# Reshaping an antibody Fv against E. coli YecH

A phenylalanine on a helix is the most distinctive residue at this site on YecH, an uncharacterized protein from Escherichia coli. Around it lie small alanines, a methionine, and both acidic and basic side chains.

Target sequence: MDSIHGHEVLNMMIESGEQYTHASLEAAIKARFGEQARFHTCSAEGMTAGELVAFLAAKGKFIPSKDGFSTDQSKICRH

Starting Fv: VH: QVQLQQSGPRLVRPSQTLSLTCAISGDSVSSSSSTWSWIRQSPSRGLEWLGRTYYRSSWYDDYAVSVKSRITVNPDTSRNQFTLQLNSVTPEDTALYYCARSSSDDDGLGFEFDYWGQGTLVTVSS VL: QSALTQPASVSGSPGQSITISCTGTSSNIGVFDLVSWYQQHPDKAPKVLLYEVSKRASGVSSRFSGSKSGNTASLTISGLQAEDQADYHCSSFDAKNPLVFGGGTKLTVL

A model of the two together, with the target as the first chain:
């Protein structure tokens, strides 16, 4: 019931302007939304933070750089 | 309409690099709606997805954890093909190798393989 | 072995319905609606039947249907026909791999 949409994580990344690794992003998600938070998209429900990061990576939502990855507004799906 | 044509050696010695090429017609390796994978099949392990490359504003790749340290999948836009390089092969890498396409959109992850190459049986042996 | 468990074989008679199971974990089939099913005849490449659990690929008969419950996905073939005799493979997105297959199921039509 208190499931968080994966777009909120993309928004968090944009607001911070930081570069992440998989590990640092997972930690940031847990810090922002809680250790026990669950996440959803249209094709997944009940994900942990780590599962969400893997899902978003597989959808190509992260923009790689030499210091890690980020995202931007172009990766946020409106449909 | 889409066709995938594989080429490469069928016998590779242990410790060498296995290299295969998949030539694409009817689509572009840089298509923003497609992903390009290598999958192998053996009697003992069945189907195994090895890795992929795809273009979404930049180039991405993903690799199976079991081969991640030894594998590279590269696109070649000038020849409209993609390649598999698997380093340090052993007899356990003997398998029938396929290249495959998946289309992907906002609903899917590009792991639904609608077109496959003809398959290349690769034997790793001394 | 295979990350997803399928029965090694199933059989049925023409006209019957059969179901092939594919069991994974909460980290693949449980949380993700990203299961695909493939049919493979001898000496041929696999052919996609279903994706996203229950969506049929283009040109695939409505005799093929899919569902999941918990960590188990199911392929059901109704009105079994001789040409359905083949190997069947499931796959799922997995948070760690990222793609895993089942070990395959040989369907015999008697």
């Amino acid at each position: 019931m208190d499931s968080i949409h994966g777009h909120e994580v993309l928004n968090m990344m944009i607001e911070s302007g930081e570069q992440y690794t998989h590990a640092s992003l997972e930690a940031a998600i847990k810090a922002r939304f809680g250790e026990q938070a669950r996440f959803h998209t249209c094709s997944a429900e009940g994900m942990t933070a780590g599962e969400l990061v893997a899902f978003l990576a597989a959808k190509g939502k992260f923009i790689p750089s030499k210091d890690g990855f980020s995202t931007d507004q172009s990766k946020i799906c409106r449909h | 309409q889409v066709q995938l044509q594989q080429s490469g050696p069928r016998l590779v010695r242990p410790s060498q690099t296995l290299s295969l090429t998949c030539a694409i017609s009817g689509d572009s390796v840089s298509s923003s709606s497609s992903t390009w994978s290598w999958i192998r099949q053996s009697p003992s392990r069945g189907l195994e997805w090895l890795g992929r490359t795809y273009y979404r504003s930049s180039w991405y790749d993903d690799y199976a954890v079991s081969v991640k340290s030894r594998i590279t999948v590269n696109p070649d836009t000038s020849r409209n093909q993609f390649t598999l390089q698997l380093n340090s092969v052993t007899p356990e890498d003997t398998a029938l190798y396929y290249c495959a396409r998946s289309s992907s959109d906002d609903d899917g992850l590009g792991f639904e393989f609608d077109y496959w190459g003809q398959g290349t049986l690769v034997t790793v042996s001394s | 072995q295979s990350a997803l468990t399928q029965p090694a074989s199933v059989s049925g008679s023409p006209g019957q319905s059969i179901t092939i199971s594919c069991t994974g974990t909460s980290s693949n089939i449980g949380v993700f609606d990203l299961v695909s099913w493939y049919q493979q005849h001898p000496d041929k490449a696999p052919k996609v039947l279903l994706y996203e659990v229950s969506k049929r690929a283009s040109g695939v008969s409505s005799r093929f249907s899919g569902s999941k419950s918990g960590n188990t996905a199911s392929l059901t073939i109704s009105g079994l026909q001789a040409e359905d005799q083949a190997d069947y493979h499931c796959s799922s997105f997995d948070a760690k791999n990222p793609l895993v297959f089942g070990g395959g199921t040989k369907l015999t039509v008697l």

Every structure and binding outcome here is a prediction from a modeled interface, and none was measured. Binder residues carry H: for the heavy chain or L: for the light chain, while target residues have no prefix. Numbering runs sequentially along each chain and follows no antibody scheme.

In the starting model, the light chain covered that phenylalanine, F55, and ran alongside S43 to M47. The heavy chain met the helix end at A58 and K59 and the loop beyond. This design served as the first running best.

## 1. H:G108D

Predicted binding was reduced by H:G108D, and the variant was dropped. The CDR-H3 glycine had only grazed K59, whereas the aspartate formed a salt bridge with K61. The pose also shifted, and H:Y54 and H:Y60 lost their hydrogen bonds to the backbones of A58 and G60, respectively. Those losses may have outweighed the new charge pair.

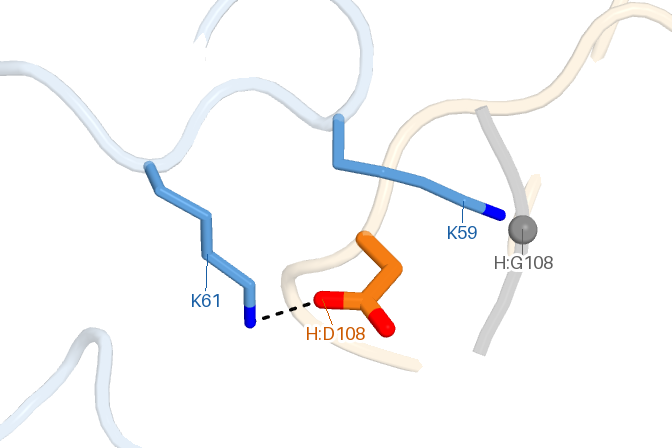
H:G108D near K59 and K61, with the old binder laid onto the new pose, the old residue gray, the new one orange and the target blue. These views use one predicted model apiece and draw its polar contacts as dashes; some don't hold up in repeat predictions, and the text doesn't count them.

## 2. H:F111M + L:D33Y

The pair H:F111M + L:D33Y improved predicted binding and became the running best. In CDR-L1, tyrosine kept the aspartate's main-chain hydrogen bond with S43, packed against S43 and E45, and hydrogen-bonded to E45. It also removed a negative charge near that glutamate. In CDR-H3, methionine settled against A58 and K59, where phenylalanine had made no lasting contact. Either replacement could account for the gain.

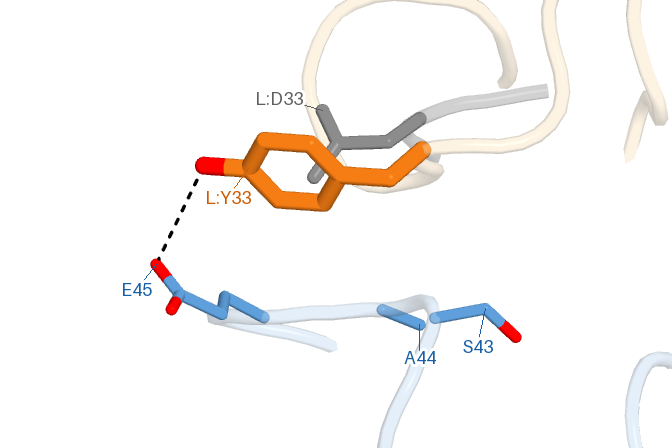
L:D33Y beside target residues S43, A44 and E45.

## 3. H:R52I + H:L109E

H:R52I + H:L109E was expected to hurt binding and was not kept. The CDR-H2 arginine had donated a hydrogen bond to the A58 backbone, which an isoleucine side chain cannot do. In CDR-H3, glutamate packed against A58 in place of the leucine's contact with K59 and G60. The lost bond and the altered packing are both plausible causes.

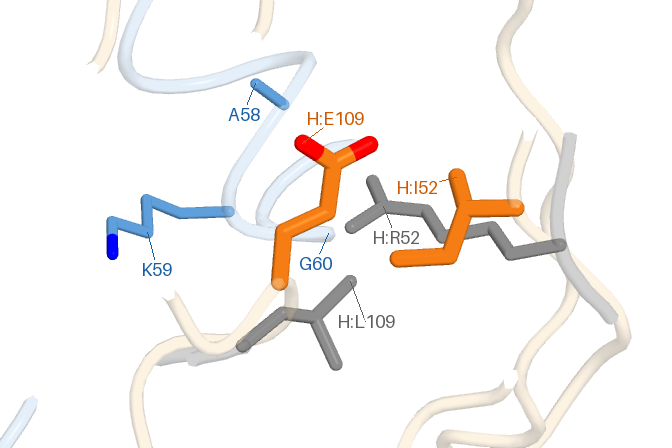
H:L109E and H:R52I with target residues A58, K59 and G60.

## 4. H:Y60H

With H:Y60H, predicted binding was essentially unchanged, so tyrosine stayed. Both rings rested against P64 from CDR-H2, which suggests that a smaller aromatic side chain can cover this proline about as well.

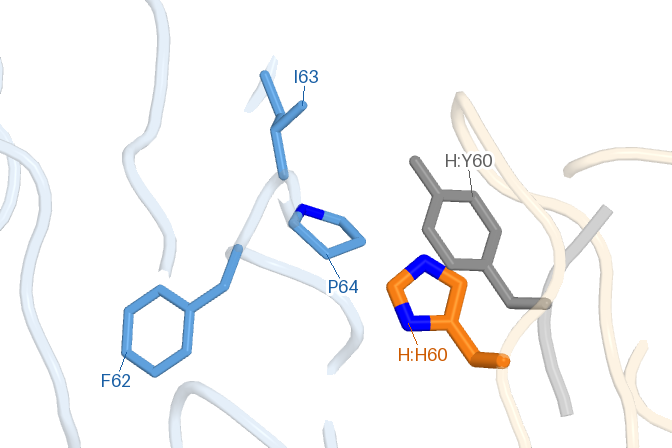
H:Y60H next to the target's F62, I63 and P64.

## 5. L:V31T

L:V31T made little difference to predicted binding and was not carried forward. Like valine, threonine paired its backbone with that of E45 and leaned on M47. The two side chains have nearly the same branched shape, and the added hydroxyl found no evident target partner.

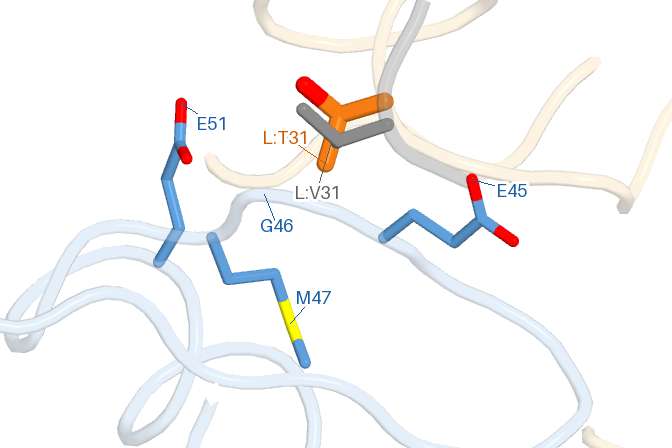
L:V31T among target residues E45, G46, M47 and E51.

## 6. L:Y33I + L:F93Y

Predicted binding was sharply reduced by L:Y33I + L:F93Y, and both were discarded. Isoleucine retained the contacts with S43 but gave up the tyrosine's packing and hydrogen bond with E45.

In CDR-L3, the new tyrosine still lay against F55 and A58 and added hydrogen bonds to the backbones of A54 and F55. Burying a hydroxyl against a helix can cost more than such bonds return, although this variant cannot separate that cost from the loss at E45.

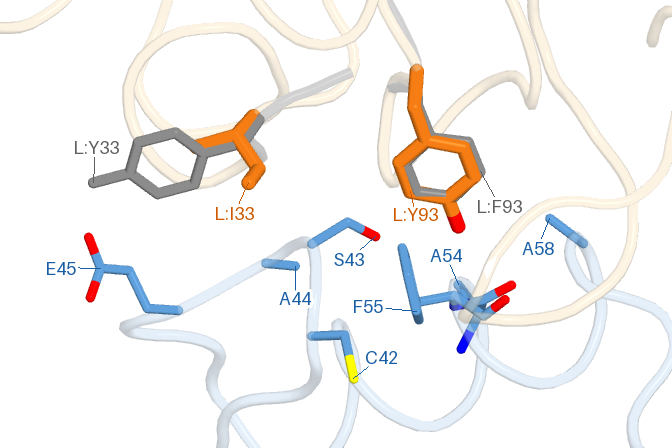
L:F93Y and L:Y33I with target residues including S43, E45, A54, F55 and A58.

## 7. H:T35V + H:G108D + H:L109P + H:G110K

Together, H:T35V + H:G108D + H:L109P + H:G110K slightly improved predicted binding, giving a new running best. H:D108 formed a salt bridge with K59, which the glycine had only brushed. Proline kept the leucine's packing on K59 but lost its hydrogen bonds there and its contact with G60. Neither H:V35 in CDR-H1 nor H:K110 steadily touched the target.

The same aspartate had been unfavorable in variant 1, where it paired with K61. A stiffer loop may have aimed it differently here, but no single replacement can take the credit.

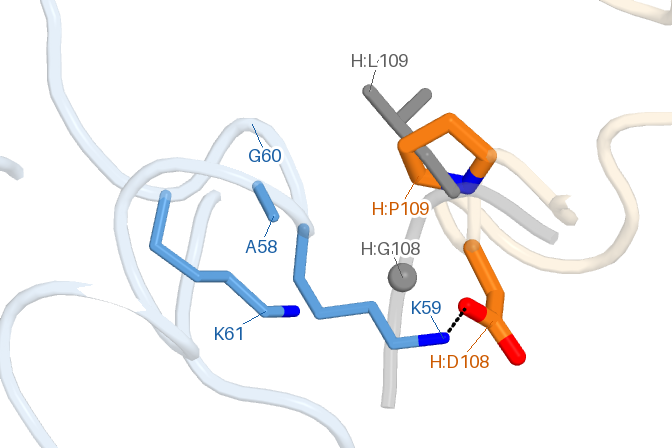
H:L109P and H:G108D along the target stretch from A58 to K61.

## 8. H:R56E + L:V31R

H:R56E + L:V31R reduced predicted binding, leaving the running best in place. Position H:56 scarcely reached K75 with either charge. L:R31 kept the valine's contacts and added a hydrogen bond to the G46 backbone and a salt bridge with E51, but it also came close to R38. Repulsion between the arginines may have outweighed those gains, though the heavy-chain replacement could have contributed.

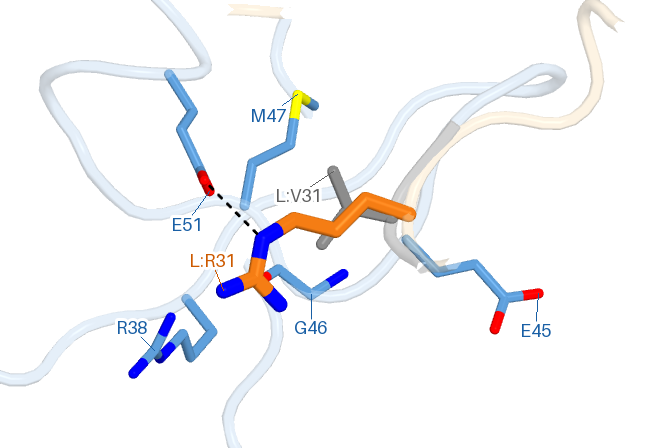
L:V31R with the target's R38, E45, G46, M47 and E51.

## 9. L:V31H

L:V31H was expected to help binding and joined the running best. Histidine preserved the backbone pairing with E45, traded packing on M47 for packing on G46, and hydrogen-bonded to E51 and the G46 backbone. Meanwhile, L:S27 lost its bond to E51. A mostly neutral ring that can both donate and accept hydrogen bonds seems well suited to a spot with an acid and a base nearby.

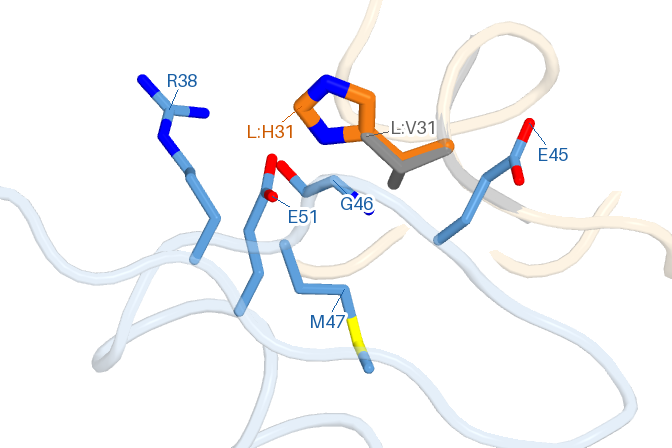
L:V31H amid target residues R38, E45, G46, M47 and E51.

## 10. L:S27R

Predicted binding stayed about level with L:S27R, so serine was retained. Both side chains only skimmed E51 from CDR-L1, and the arginine formed no salt bridge. An opposite charge in the vicinity was apparently not enough.

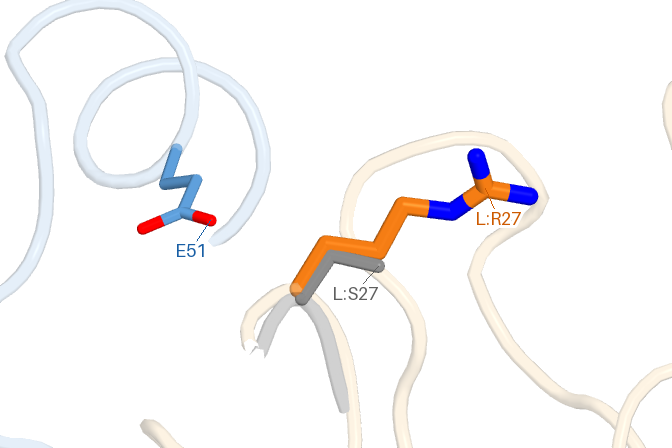
L:S27R near the target's E51.

## 11. L:L34I

L:L34I left predicted binding roughly unchanged and was not adopted. Leucine had touched both S43 and F55, while isoleucine touched only F55. Hydrophobic cover for F55 may be the main job of this CDR-L1 position, or gains elsewhere, including a salt bridge from H:D107 to R78, may have compensated.

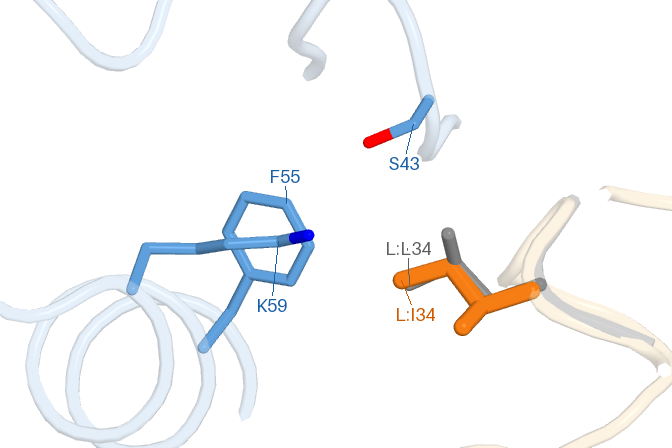
L:L34I with target residues S43, F55 and K59.

## 12. L:H31R

On its own, L:H31R reduced predicted binding, and histidine stayed. Arginine maintained the bonds to the E45 and G46 backbones, added packing on M47 and E51, and made a salt bridge with E51. As in variant 8, however, it approached R38, and this time L:L34 also slipped off F55. The likely lesson is that a salt bridge must be weighed against the other charges around it.

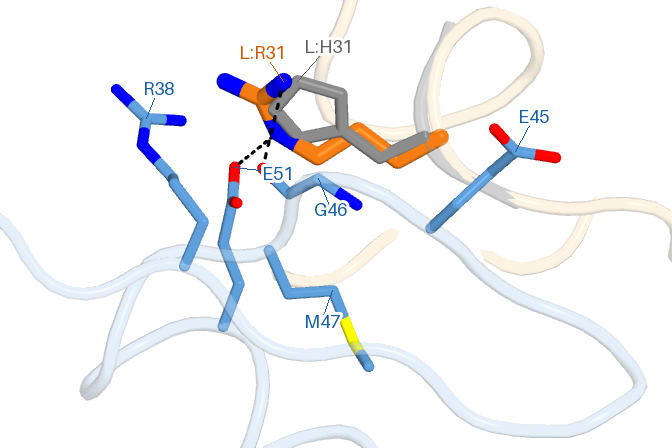
L:H31R beside the target's R38, E45, G46, M47 and E51.

## 13. H:V35T + L:H31V + L:F93Y + L:A95L

A large drop in predicted binding followed H:V35T + L:H31V + L:F93Y + L:A95L, and the set was rejected. The complex could not be modeled reliably, so there were no new contacts to explain the result. Beforehand, H:V35 had been out of steady contact, L:H31 and L:A95 had both met E51, and L:F93 had rested on F55 and A58. The variant undid the favorable histidine and shared L:F93Y with variant 6.

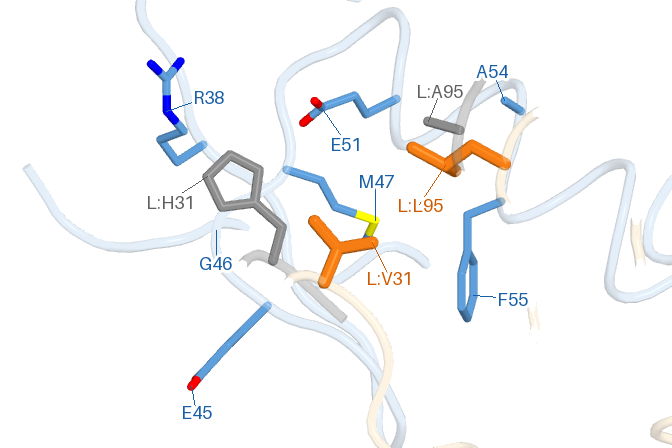
L:H31V and L:A95L with target residues including E45, G46, M47, E51 and F55.

## 14. H:Y54L + H:Y60M + L:Y33H + L:F93L

H:Y54L + H:Y60M + L:Y33H + L:F93L was expected to hurt binding severely and was set aside. H:L54 lost the tyrosine's faint contact with the helix end. H:M60 still packed against G60 and P64, but without the hydrogen bonds to K75 and the F62 backbone. L:H33 stayed against S43 and E45 yet no longer hydrogen-bonded to E45, and L:L93 met F55 and A58 without an aromatic ring. Lost polar bonds and a poorer fit at F55 may both have mattered.

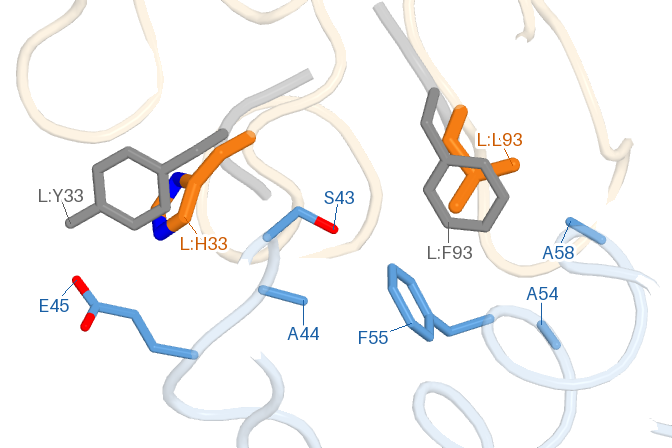
L:Y33H and L:F93L with the target's S43, A44, E45, A54, F55 and A58.

## 15. L:S27K + L:H31R

Predicted binding was reduced with L:S27K + L:H31R, and the running best stood. Lysine, like serine, hardly reached E51. Arginine again replaced the histidine's hydrogen bond to E51 with a salt bridge while nearing R38, and L:L34 again left F55. Given variant 12, the arginine is the likelier cause.

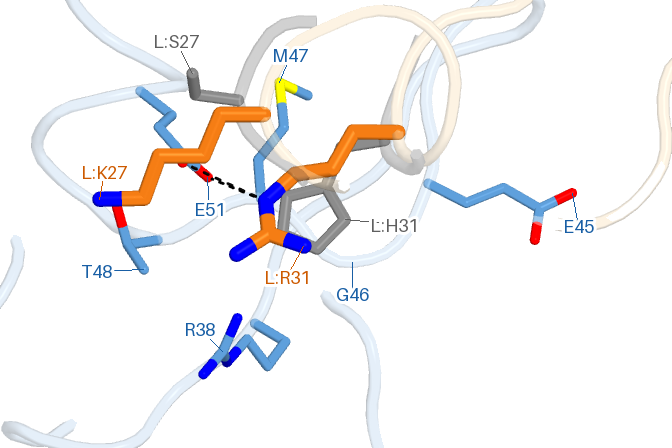
L:H31R and L:S27K near target residues including R38, E45, M47 and E51.

## 16. L:F93I

L:F93I greatly reduced predicted binding, so phenylalanine remained. Its ring had packed against F55 and A58, and with isoleucine no trustworthy pose emerged. With no new contacts to inspect, one can only infer that a shorter, branched side chain fails to supply the broad, flat surface that fits here.

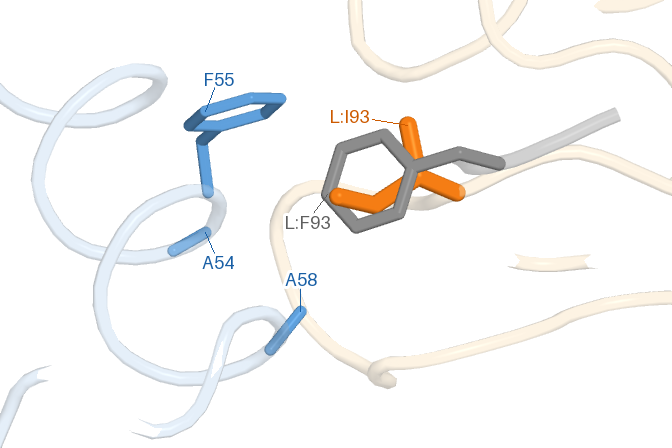
L:F93I with target residues A54, F55 and A58.

## The resulting design and what YecH favors

The overall best was variant 9, with predicted binding far better than the start's. It carried H:T35V + H:G108D + H:L109P + H:G110K + H:F111M + L:V31H + L:D33Y, and its interface was modeled with confidence.

Final Fv: VH: QVQLQQSGPRLVRPSQTLSLTCAISGDSVSSSSSVWSWIRQSPSRGLEWLGRTYYRSSWYDDYAVSVKSRITVNPDTSRNQFTLQLNSVTPEDTALYYCARSSSDDDDPKMEFDYWGQGTLVTVSS VL: QSALTQPASVSGSPGQSITISCTGTSSNIGHFYLVSWYQQHPDKAPKVLLYEVSKRASGVSSRFSGSKSGNTASLTISGLQAEDQADYHCSSFDAKNPLVFGGGTKLTVL

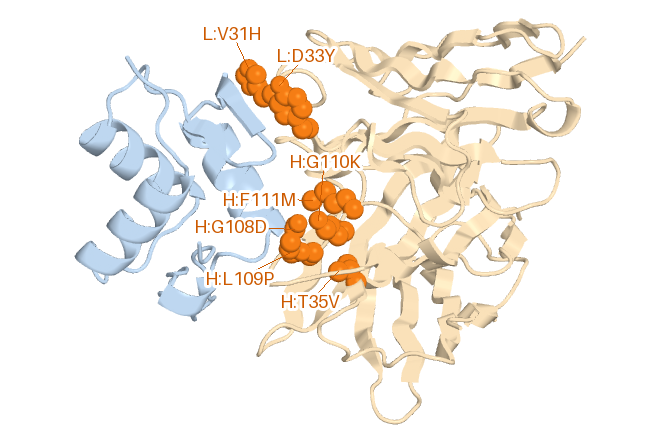
The whole final complex, with the target pale blue, the binder pale orange and side chains that differ from the start as orange spheres.

The predictions favored a hydrophobic patch over F55, built from L:F32, L:F93 and leucine or isoleucine at L:34. Phenylalanine at L:93 looked especially important, since every variant that replaced it fared far worse, although only isoleucine was tested alone.

Along S43 to G46, they favored CDR-L1 backbone pairing supported by rings that hydrogen-bond. Histidine at L:31, reaching G46 and E51, had the clearest support. Tyrosine at L:33, bonding to E45, was supported only by combined replacements.

On the heavy chain, the favored design had H:R52 bonding to the A58 backbone, an aromatic ring at H:60 against P64, and H:D108 with H:P109 on K59. The predictions argued against arginine at L:31 near R38, against introducing H:D108 alone into the starting loop, and against counting on a positive charge at L:27 to engage E51.